A tyrosine on a loop between helices is the landmark of this site on the C_GCAxxG_C_C family protein from an Oscillospiraceae bacterium. The binder was a nanobody, numbered here sequentially along its chain. The structures were models, and every effect on binding described below came from a computed interface score rather than an experiment.

Target sequence: MNRCEKAVKNHEKGYNCAQAVACVFADKLGYSDDELFRLTEAFGGGMGGTQGVCGAVSAMVVVVGGINSYGLDKLPETNKKVSYGFARDLMEKFQNRIGTILCSDIKSKKLCSCDRCIEEAVKILEEFIGEE

Starting nanobody: EVQLVESGGGLVQAGGSLRLSCAASGFEGDDLLFTWYRQAPGKEREWVAAINSQKFTVYADSVKGRFTISRDNSKNTVYLQMNSLKPEDTAVYYCNVLDTDGRGSRYAYWGQGTQVTVSS

Predicted complex (target, then binder):
Amino acid sequence: MNRCEKAVKNHEKGYNCAQAVACVFADKLGYSDDELFRLTEAFGGGMGGTQGVCGAVSAMVVVVGGINSYGLDKLPETNKKVSYGFARDLMEKFQNRIGTILCSDIKSKKLCSCDRCIEEAVKILEEFIGEE
Amino acid sequence: EVQLVESGGGLVQAGGSLRLSCAASGFEGDDLLFTWYRQAPGKEREWVAAINSQKFTVYADSVKGRFTISRDNSKNTVYLQMNSLKPEDTAVYYCNVLDTDGRGSRYAYWGQGTQVTVSS
Repeated sequence: MNRCEKAVKNHEKGYNCAQAVACVFADKLGYSDDELFRLTEAFGGGMGGTQGVCGAVSAMVVVVGGINSYGLDKLPETNKKVSYGFARDLMEKFQNRIGTILCSDIKSKKLCSCDRCIEEAVKILEEFIGEE
Repeated sequence: EVQLVESGGGLVQAGGSLRLSCAASGFEGDDLLFTWYRQAPGKEREWVAAINSQKFTVYADSVKGRFTISRDNSKNTVYLQMNSLKPEDTAVYYCNVLDTDGRGSRYAYWGQGTQVTVSS
């Protein structure tokens, strides 16, 4: 079962959009599914239910950071601006493919299903890491 | 043993071009993030451009449109093509490599740097 199929099935089980996207990259990040599930939970509903940035998009940002960060051991040296740049690029790709990054727009304009948003975020991340 | 060797620096007149190289060896994985940084005398080191193993690229605003980062995965070498150089591009340019493989080493490694001097 590929990452898209697993993410959609996990969403059907009760994962929110952020959890569904992030957890299927646990192996790439070196985290457990449970850790990512707990850490990404509050991004649901467009960040705490406020209909802000789509949870699928927030999960892409989490995964980019987890892959590319220097971590704590190199402080004060950091590559956070590189991480910002990659995150922006992936968010723009999502916006181009879905029409928006905002949960409010997706719902009000009926641009796509939650499953479609999850699938697209997973696909964009797989392009980024070369595991299509 | 990990090694990073930068080359291609030198003296160039404003408006000119230079191509920097960074050759990486001793890394066990293919998931390398290459980043160019630069540091002018008396200033903090700043990010310039980065490229991942899938050739996704990002650029600092100050160099966007003038600099191009590229890589040859068969040689584990990254390049920085610098066009339309300005005196403010004068700095020591450093190559940085991060292994982005999940459970592997997450240490960033630095080269010794190569000097770029842009005269007016």

That tyrosine, Tyr70, accepted or donated hydrogen bonds with the binder's Tyr37 and Asn96 and lay against its Leu98 and Ala108. Nearby, the binder's Trp47, Ala50, Phe56 and Val58 covered a helical surface including the target's Val82, Phe86 and Phe128. Each mutant carried paired changes and was compared with the incumbent, the best design so far.

## Phe56Tyr and Asp101Ser

The mutant with Phe56Tyr in CDR2 and Asp101Ser in CDR3 scored below the starting design. Tyrosine kept phenylalanine's contacts, and serine, like aspartate, only grazed the target's Lys28. Elsewhere, the binder's Trp110 lost the target's Glu77 while its Tyr37 gained a hydrogen bond to Asn79. The changed residues' own contacts did not explain the loss.

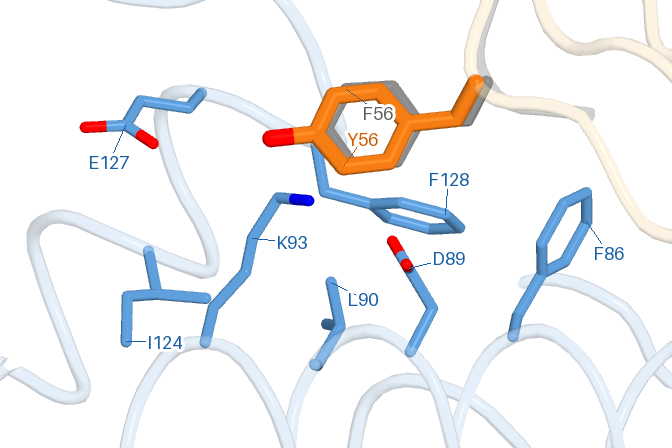
Phe56Tyr near the target's Phe86, Leu90 and Phe128, with the old side chain gray, the new orange and target residues blue. Here and below, any dashes link polar atoms that lie close in one sampled model; the description keeps to bonds found in a majority of the models.

## Gly102Glu and Arg106Trp

Gly102Glu with Arg106Trp, both in CDR3, brought a large predicted loss. Gly102 had made a backbone hydrogen bond with the target's Lys28, and Arg106 had skimmed Gly66, Ile67 and Tyr70. The mutant could not be placed reliably, so its contacts offered no explanation.

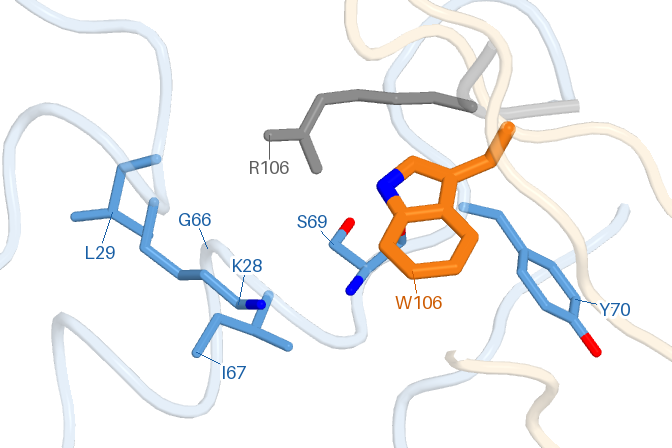
Arg106Trp near the target's Gly66, Ile67 and Tyr70.

## Gly102Pro and Arg106Lys

Gly102Pro and Arg106Lys left the ranking about level. Proline, which has no backbone NH, traded glycine's hydrogen bond for contact with the target's Lys28, Leu29 and Gly30. Lysine kept the positive charge but only brushed Leu29. The backbone bond thus appeared replaceable.

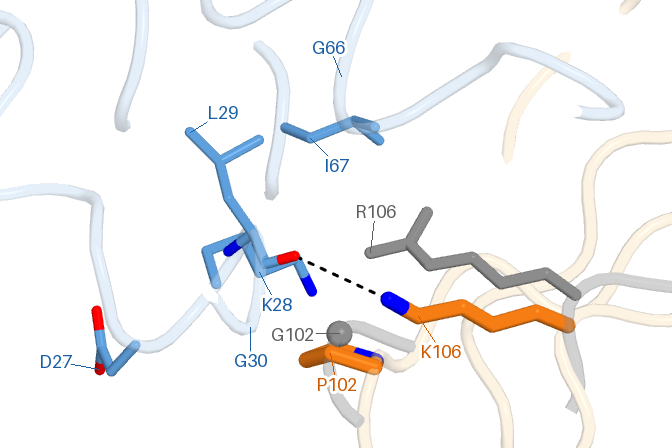
Arg106Lys and Gly102Pro near the target's Lys28, Leu29 and Ile67.

## Phe56Met and Leu98Ile

With Phe56Met and Leu98Ile, predicted affinity fell sharply. Phe56 had rested on the target's Phe86, Leu90 and Phe128, and Leu98, in CDR3, on Asn68 and Tyr70. Both replacements were hydrophobic but differently shaped. No dependable model of the complex emerged, and neither change could be singled out.

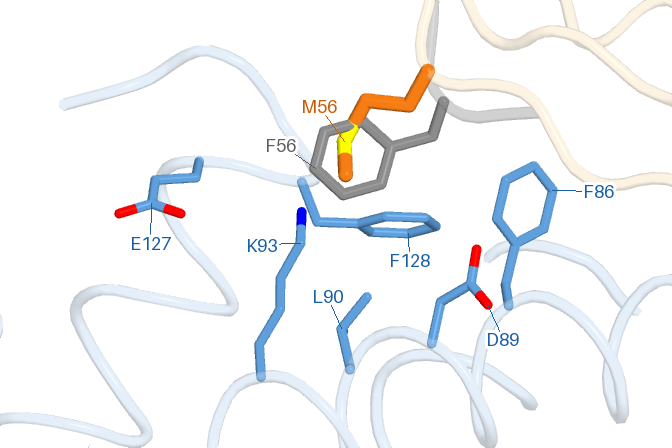
Phe56Met near the target's Phe86, Leu90 and Phe128.

## Gln54Ala and Ala108Leu

Gln54Ala in CDR2 and Ala108Leu in CDR3 scored far above the starting design. Alanine largely gave up glutamine's contact with the target's Phe128, Ile129 and Gly130, while leucine reached beyond Tyr70 to Lys74 and Glu77. The binder's Arg106 backbone also bonded to Lys74, although its Thr100 left Ile67 and its Trp110 lost a hydrogen bond. Fuller cover of Tyr70's surroundings plausibly helped, as might removing a polar side chain from a hydrophobic edge. This mutant became the incumbent.

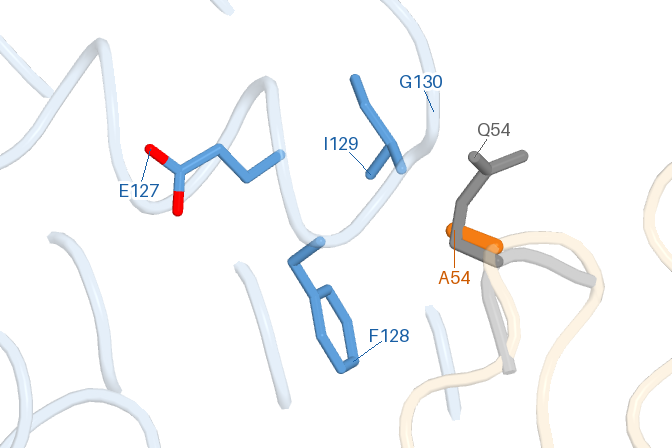
Gln54Ala near the target's Phe128, Ile129 and Gly130.

## Asp31Leu and Leu108Val

Asp31Leu in CDR1, together with Leu108Val, gave a predicted gain. Position 31 exchanged a salt bridge with the target's Lys28 for hydrophobic contact with Ile67 and Ile129. The shorter valine still met Tyr70 and Lys74 but released Glu77, which regained its hydrogen bond with the binder's Trp110. The binder's Arg45 salt bridge and Arg106 backbone bond disappeared. Burying nonpolar surface may have outweighed these polar losses, and both changes were carried forward.

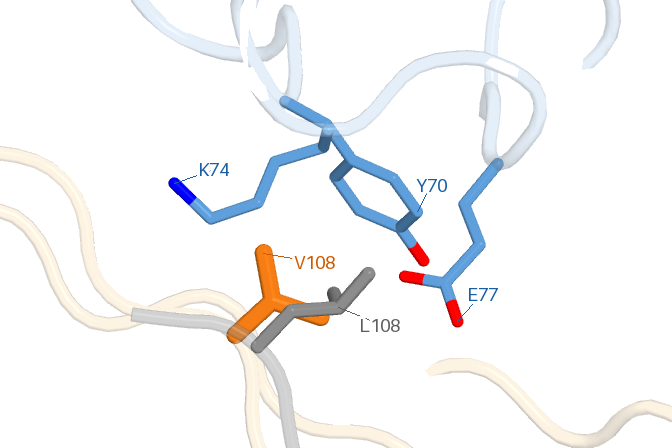
Leu108Val near the target's Tyr70, Lys74 and Glu77.

## Gly102Lys and Gly104Tyr

The CDR3 changes Gly102Lys and Gly104Tyr scored about even with the incumbent. Both glycines had been marginal contacts. Lysine found no stable partner, whereas tyrosine lay along the target's Asp27 to Gly30 and hydrogen-bonded to the Asp27 backbone. The binder's Leu31 lost Ile129 and its Leu33 lost Asn68, perhaps cancelling any benefit.

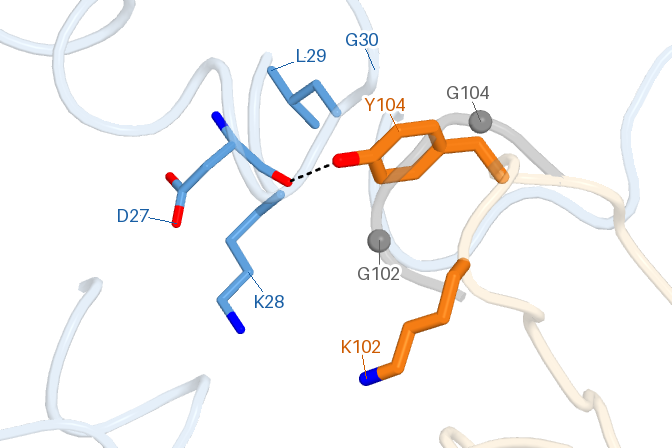
Gly104Tyr and Gly102Lys near the target's Asp27, Lys28, Leu29 and Gly30.

## Ser53Leu and Arg106His

Predicted affinity held steady with Ser53Leu in CDR2 and Arg106His. Leucine lost serine's faint contact with the target's Ile129. In the incumbent, Arg106 lay against Tyr70 and hydrogen-bonded to the target backbone at Gly66, Ile67 and Ser69. Histidine kept the Ile67 and Ser69 bonds, suggesting that another donor could serve there.

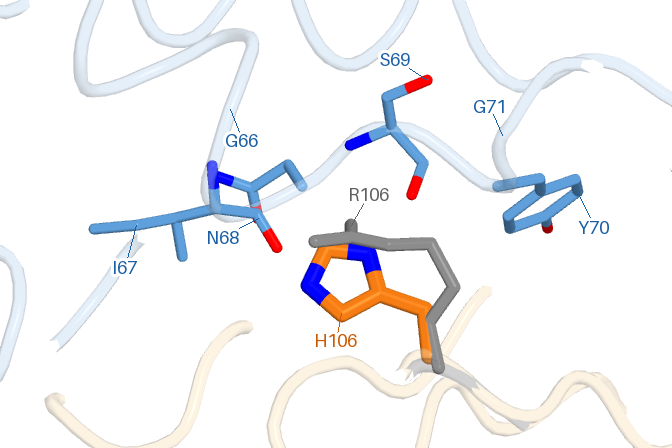
Arg106His near the target's Gly66, Ile67, Ser69 and Tyr70.

## Phe56Ile and Leu98Met

Phe56Ile with Leu98Met ranked alongside the incumbent. Isoleucine retained the target's Phe86 and Phe128 but no longer reached Leu90, Lys93 or Glu127. Flexible methionine reproduced leucine's contacts with Asn68 and Tyr70. In this pairing, an aromatic ring at 56 seemed dispensable.

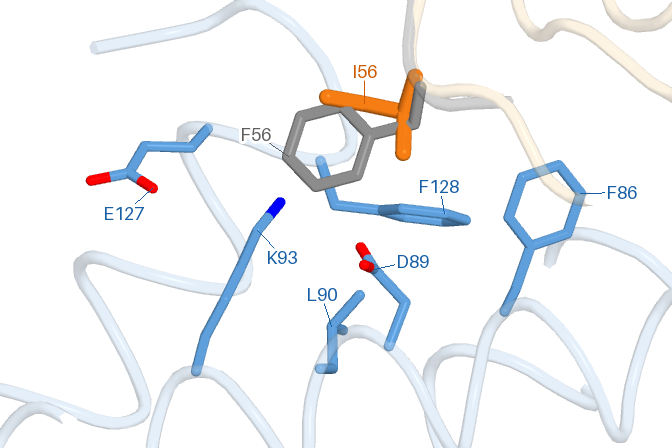
Phe56Ile near the target's Phe86, Leu90 and Phe128.

## Leu31Asn and Arg106Ser

Leu31Asn and Arg106Ser made a mutant inferior by the score. Polar asparagine left the target's Ile67 and only grazed Ile129 and Lys28. Short serine kept Tyr70 and the Ser69 backbone bond, but not arginine's bonds to Gly66 and Ile67. Either retreat from Ile67 could have been costly.

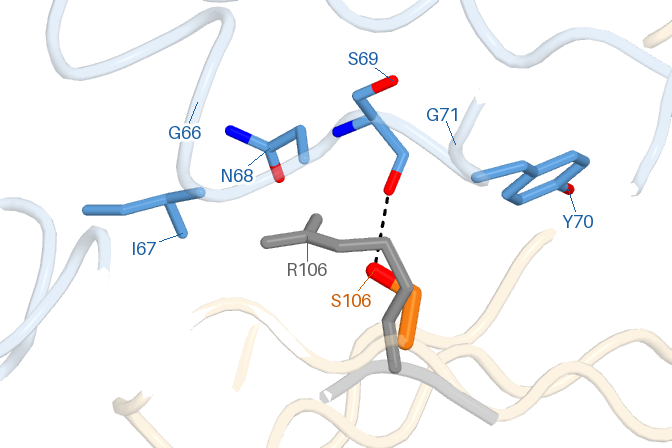
Arg106Ser near the target's Gly66, Ile67, Ser69 and Tyr70.

## Ala54Phe and Thr57Trp

Ala54Phe and Thr57Trp, both in CDR2, ranked lower than the incumbent. Phenylalanine settled against the target's Ile129 and Gly130, which alanine had only skimmed, and tryptophan engaged Phe86 no better than threonine had. The added bulk bought little contact, though the cause of the loss was not evident.

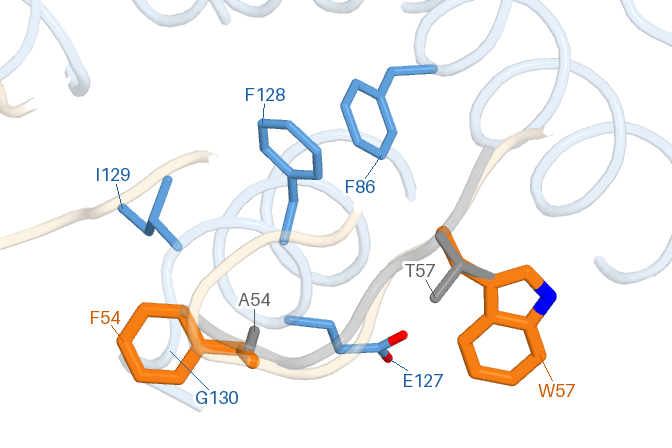
Ala54Phe and Thr57Trp near the target's Phe86, Ile129 and Gly130.

## Val58Trp and Arg106Gln

Val58Trp in CDR2 and Arg106Gln scored far below the incumbent. Tryptophan kept the target's Gly85 and Phe86 but lost Val82. Glutamine bonded to the Gly66 and Ile67 backbone but lost Ser69 and Tyr70, and the target's Glu77 switched from the binder's Trp110 to its Tyr37. A large ring against the helix may have displaced the binder, although glutamine could share responsibility.

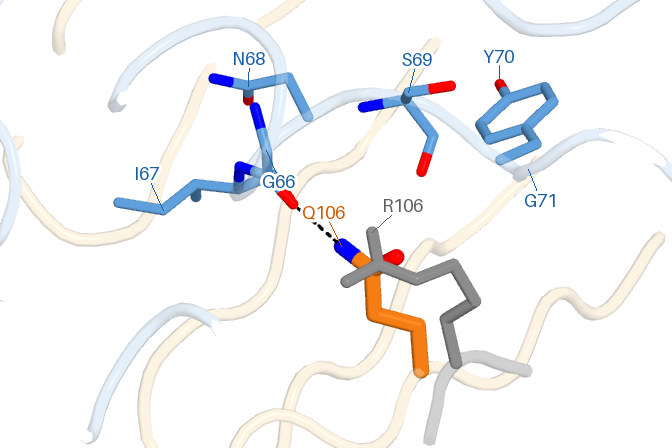
Arg106Gln near the target's Gly66, Ile67, Ser69 and Tyr70.

## Phe56Leu and Leu98Met

Phe56Leu and Leu98Met produced no clear predicted change. Of phenylalanine's partners, leucine kept only the target's Phe128, while methionine again met Asn68 and Tyr70. Leucine and isoleucine therefore ranked alike at 56 in the same background, despite leucine's smaller footprint.

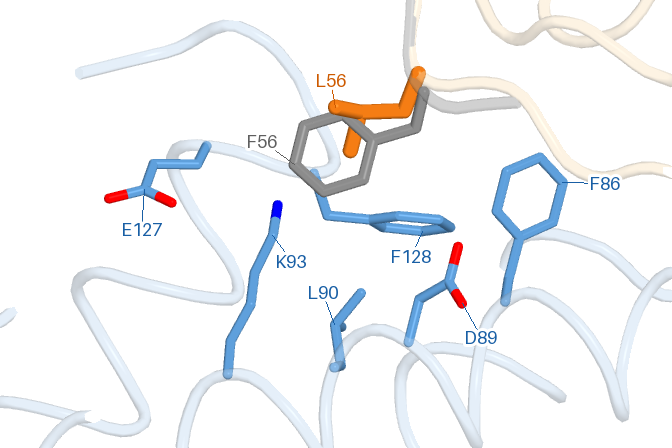
Phe56Leu near the target's Phe86, Leu90 and Phe128.

## Phe56Tyr and Gly104Arg

Combining Phe56Tyr with Gly104Arg roughly matched the incumbent's score. Tyrosine added a hydrogen bond to the target's Asp89. Arginine reached much further than glycine, bonding to the target's Gly30 backbone and forming a salt bridge with Glu35. Meanwhile, the binder's Leu31 lost Ile129 and its Ala50 lost Val82. Exposed polar bonds compete with water, which may have limited their value.

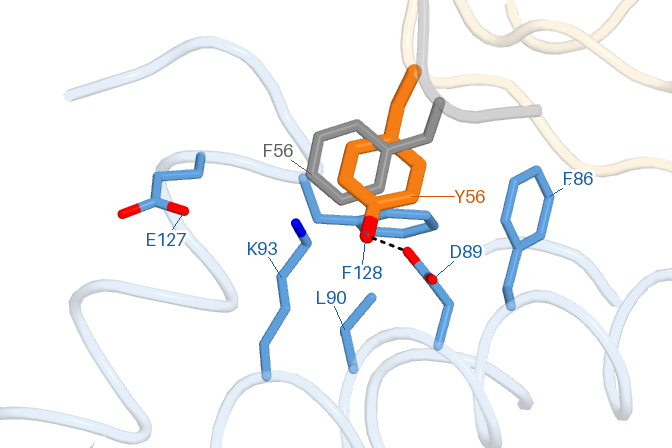
Phe56Tyr near the target's Phe86, Asp89 and Phe128.

## Gly102Thr and Val108Glu

Predicted affinity dropped steeply with Gly102Thr and Val108Glu. Threonine, like glycine, stayed peripheral. Glutamate kept valine's contacts and formed a salt bridge with the target's Lys74, but also sat close to the negative Glu77. The binder's Arg106 lost Gly66, Ile67 and Tyr70. Repulsion and a disturbed CDR3 were plausible causes.

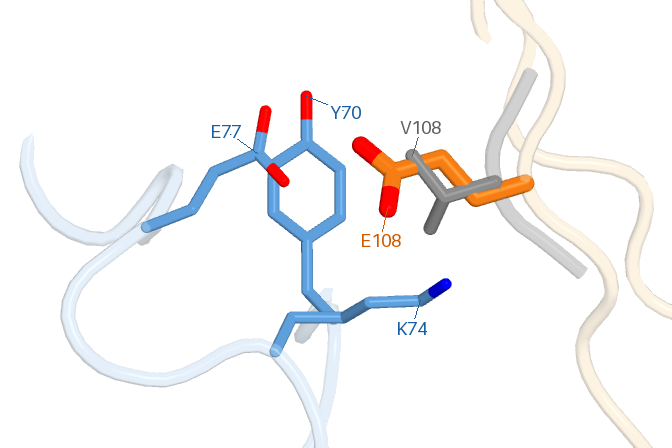
Val108Glu near the target's Tyr70, Lys74 and Glu77.

## Phe56His and Asn96Phe

Phe56His with the CDR3 change Asn96Phe brought a predicted loss. Histidine kept the target's Phe128 and bonded to the Glu127 backbone, but left Phe86, Leu90 and Lys93. Phenylalanine touched Tyr70 but could not supply asparagine's hydrogen bond. Each change may have mismatched its surroundings, one too polar and the other not polar enough.

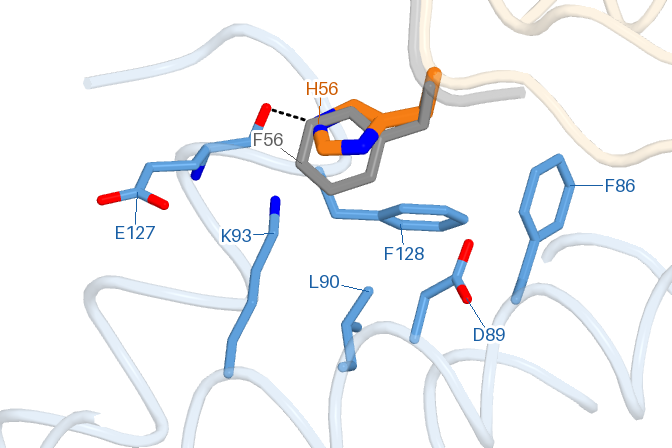
Phe56His near the target's Phe86, Glu127 and Phe128.

The best design overall carried Asp31Leu, Gln54Ala and Ala108Val. It scored far above the start, and its interface was modelled with confidence.

Final nanobody: EVQLVESGGGLVQAGGSLRLSCAASGFEGDLLLFTWYRQAPGKEREWVAAINSAKFTVYADSVKGRFTISRDNSKNTVYLQMNSLKPEDTAVYYCNVLDTDGRGSRYVYWGQGTQVTVSS

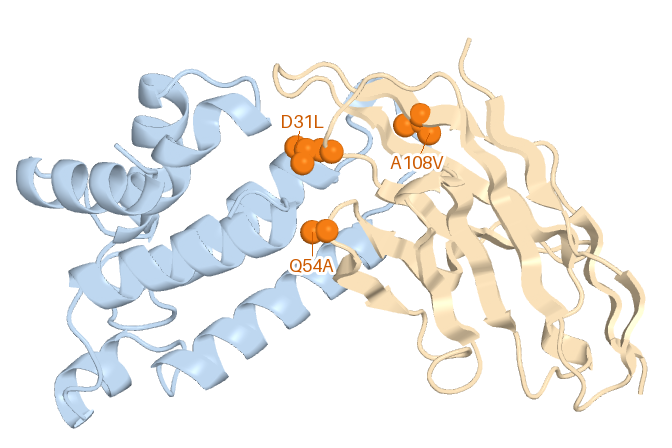
The final complex, with the target pale blue, the binder pale orange and side chains that differ from the start as orange spheres.

Because changes came in pairs, single-position preferences remained inferences. Around the target's Tyr70, the predictions favored hydrogen-bonding side chains at binder positions 37 and 96, leucine or methionine at 98, and a medium hydrophobic residue at 108. Arginine or histidine at 106 suited the neighboring target backbone, and the binder's Trp110 paired with Glu77.

Elsewhere, they favored leucine at 31 against the target's Ile67 and Ile129, a small residue at 54, and compact valine at 58 beside Trp47 and Ala50. At 56, phenylalanine covered the target's Phe86 and Phe128 broadly, although tyrosine, isoleucine and leucine held level in some pairings.

The predictions argued against mutants with negative charge at 108, polar residues at 31, large rings at 54, 57 or 58, or no hydrogen bond from 96. Extra contacts from 102 and 104 along the target's Asp27 to Glu35 edge brought no net predicted gain.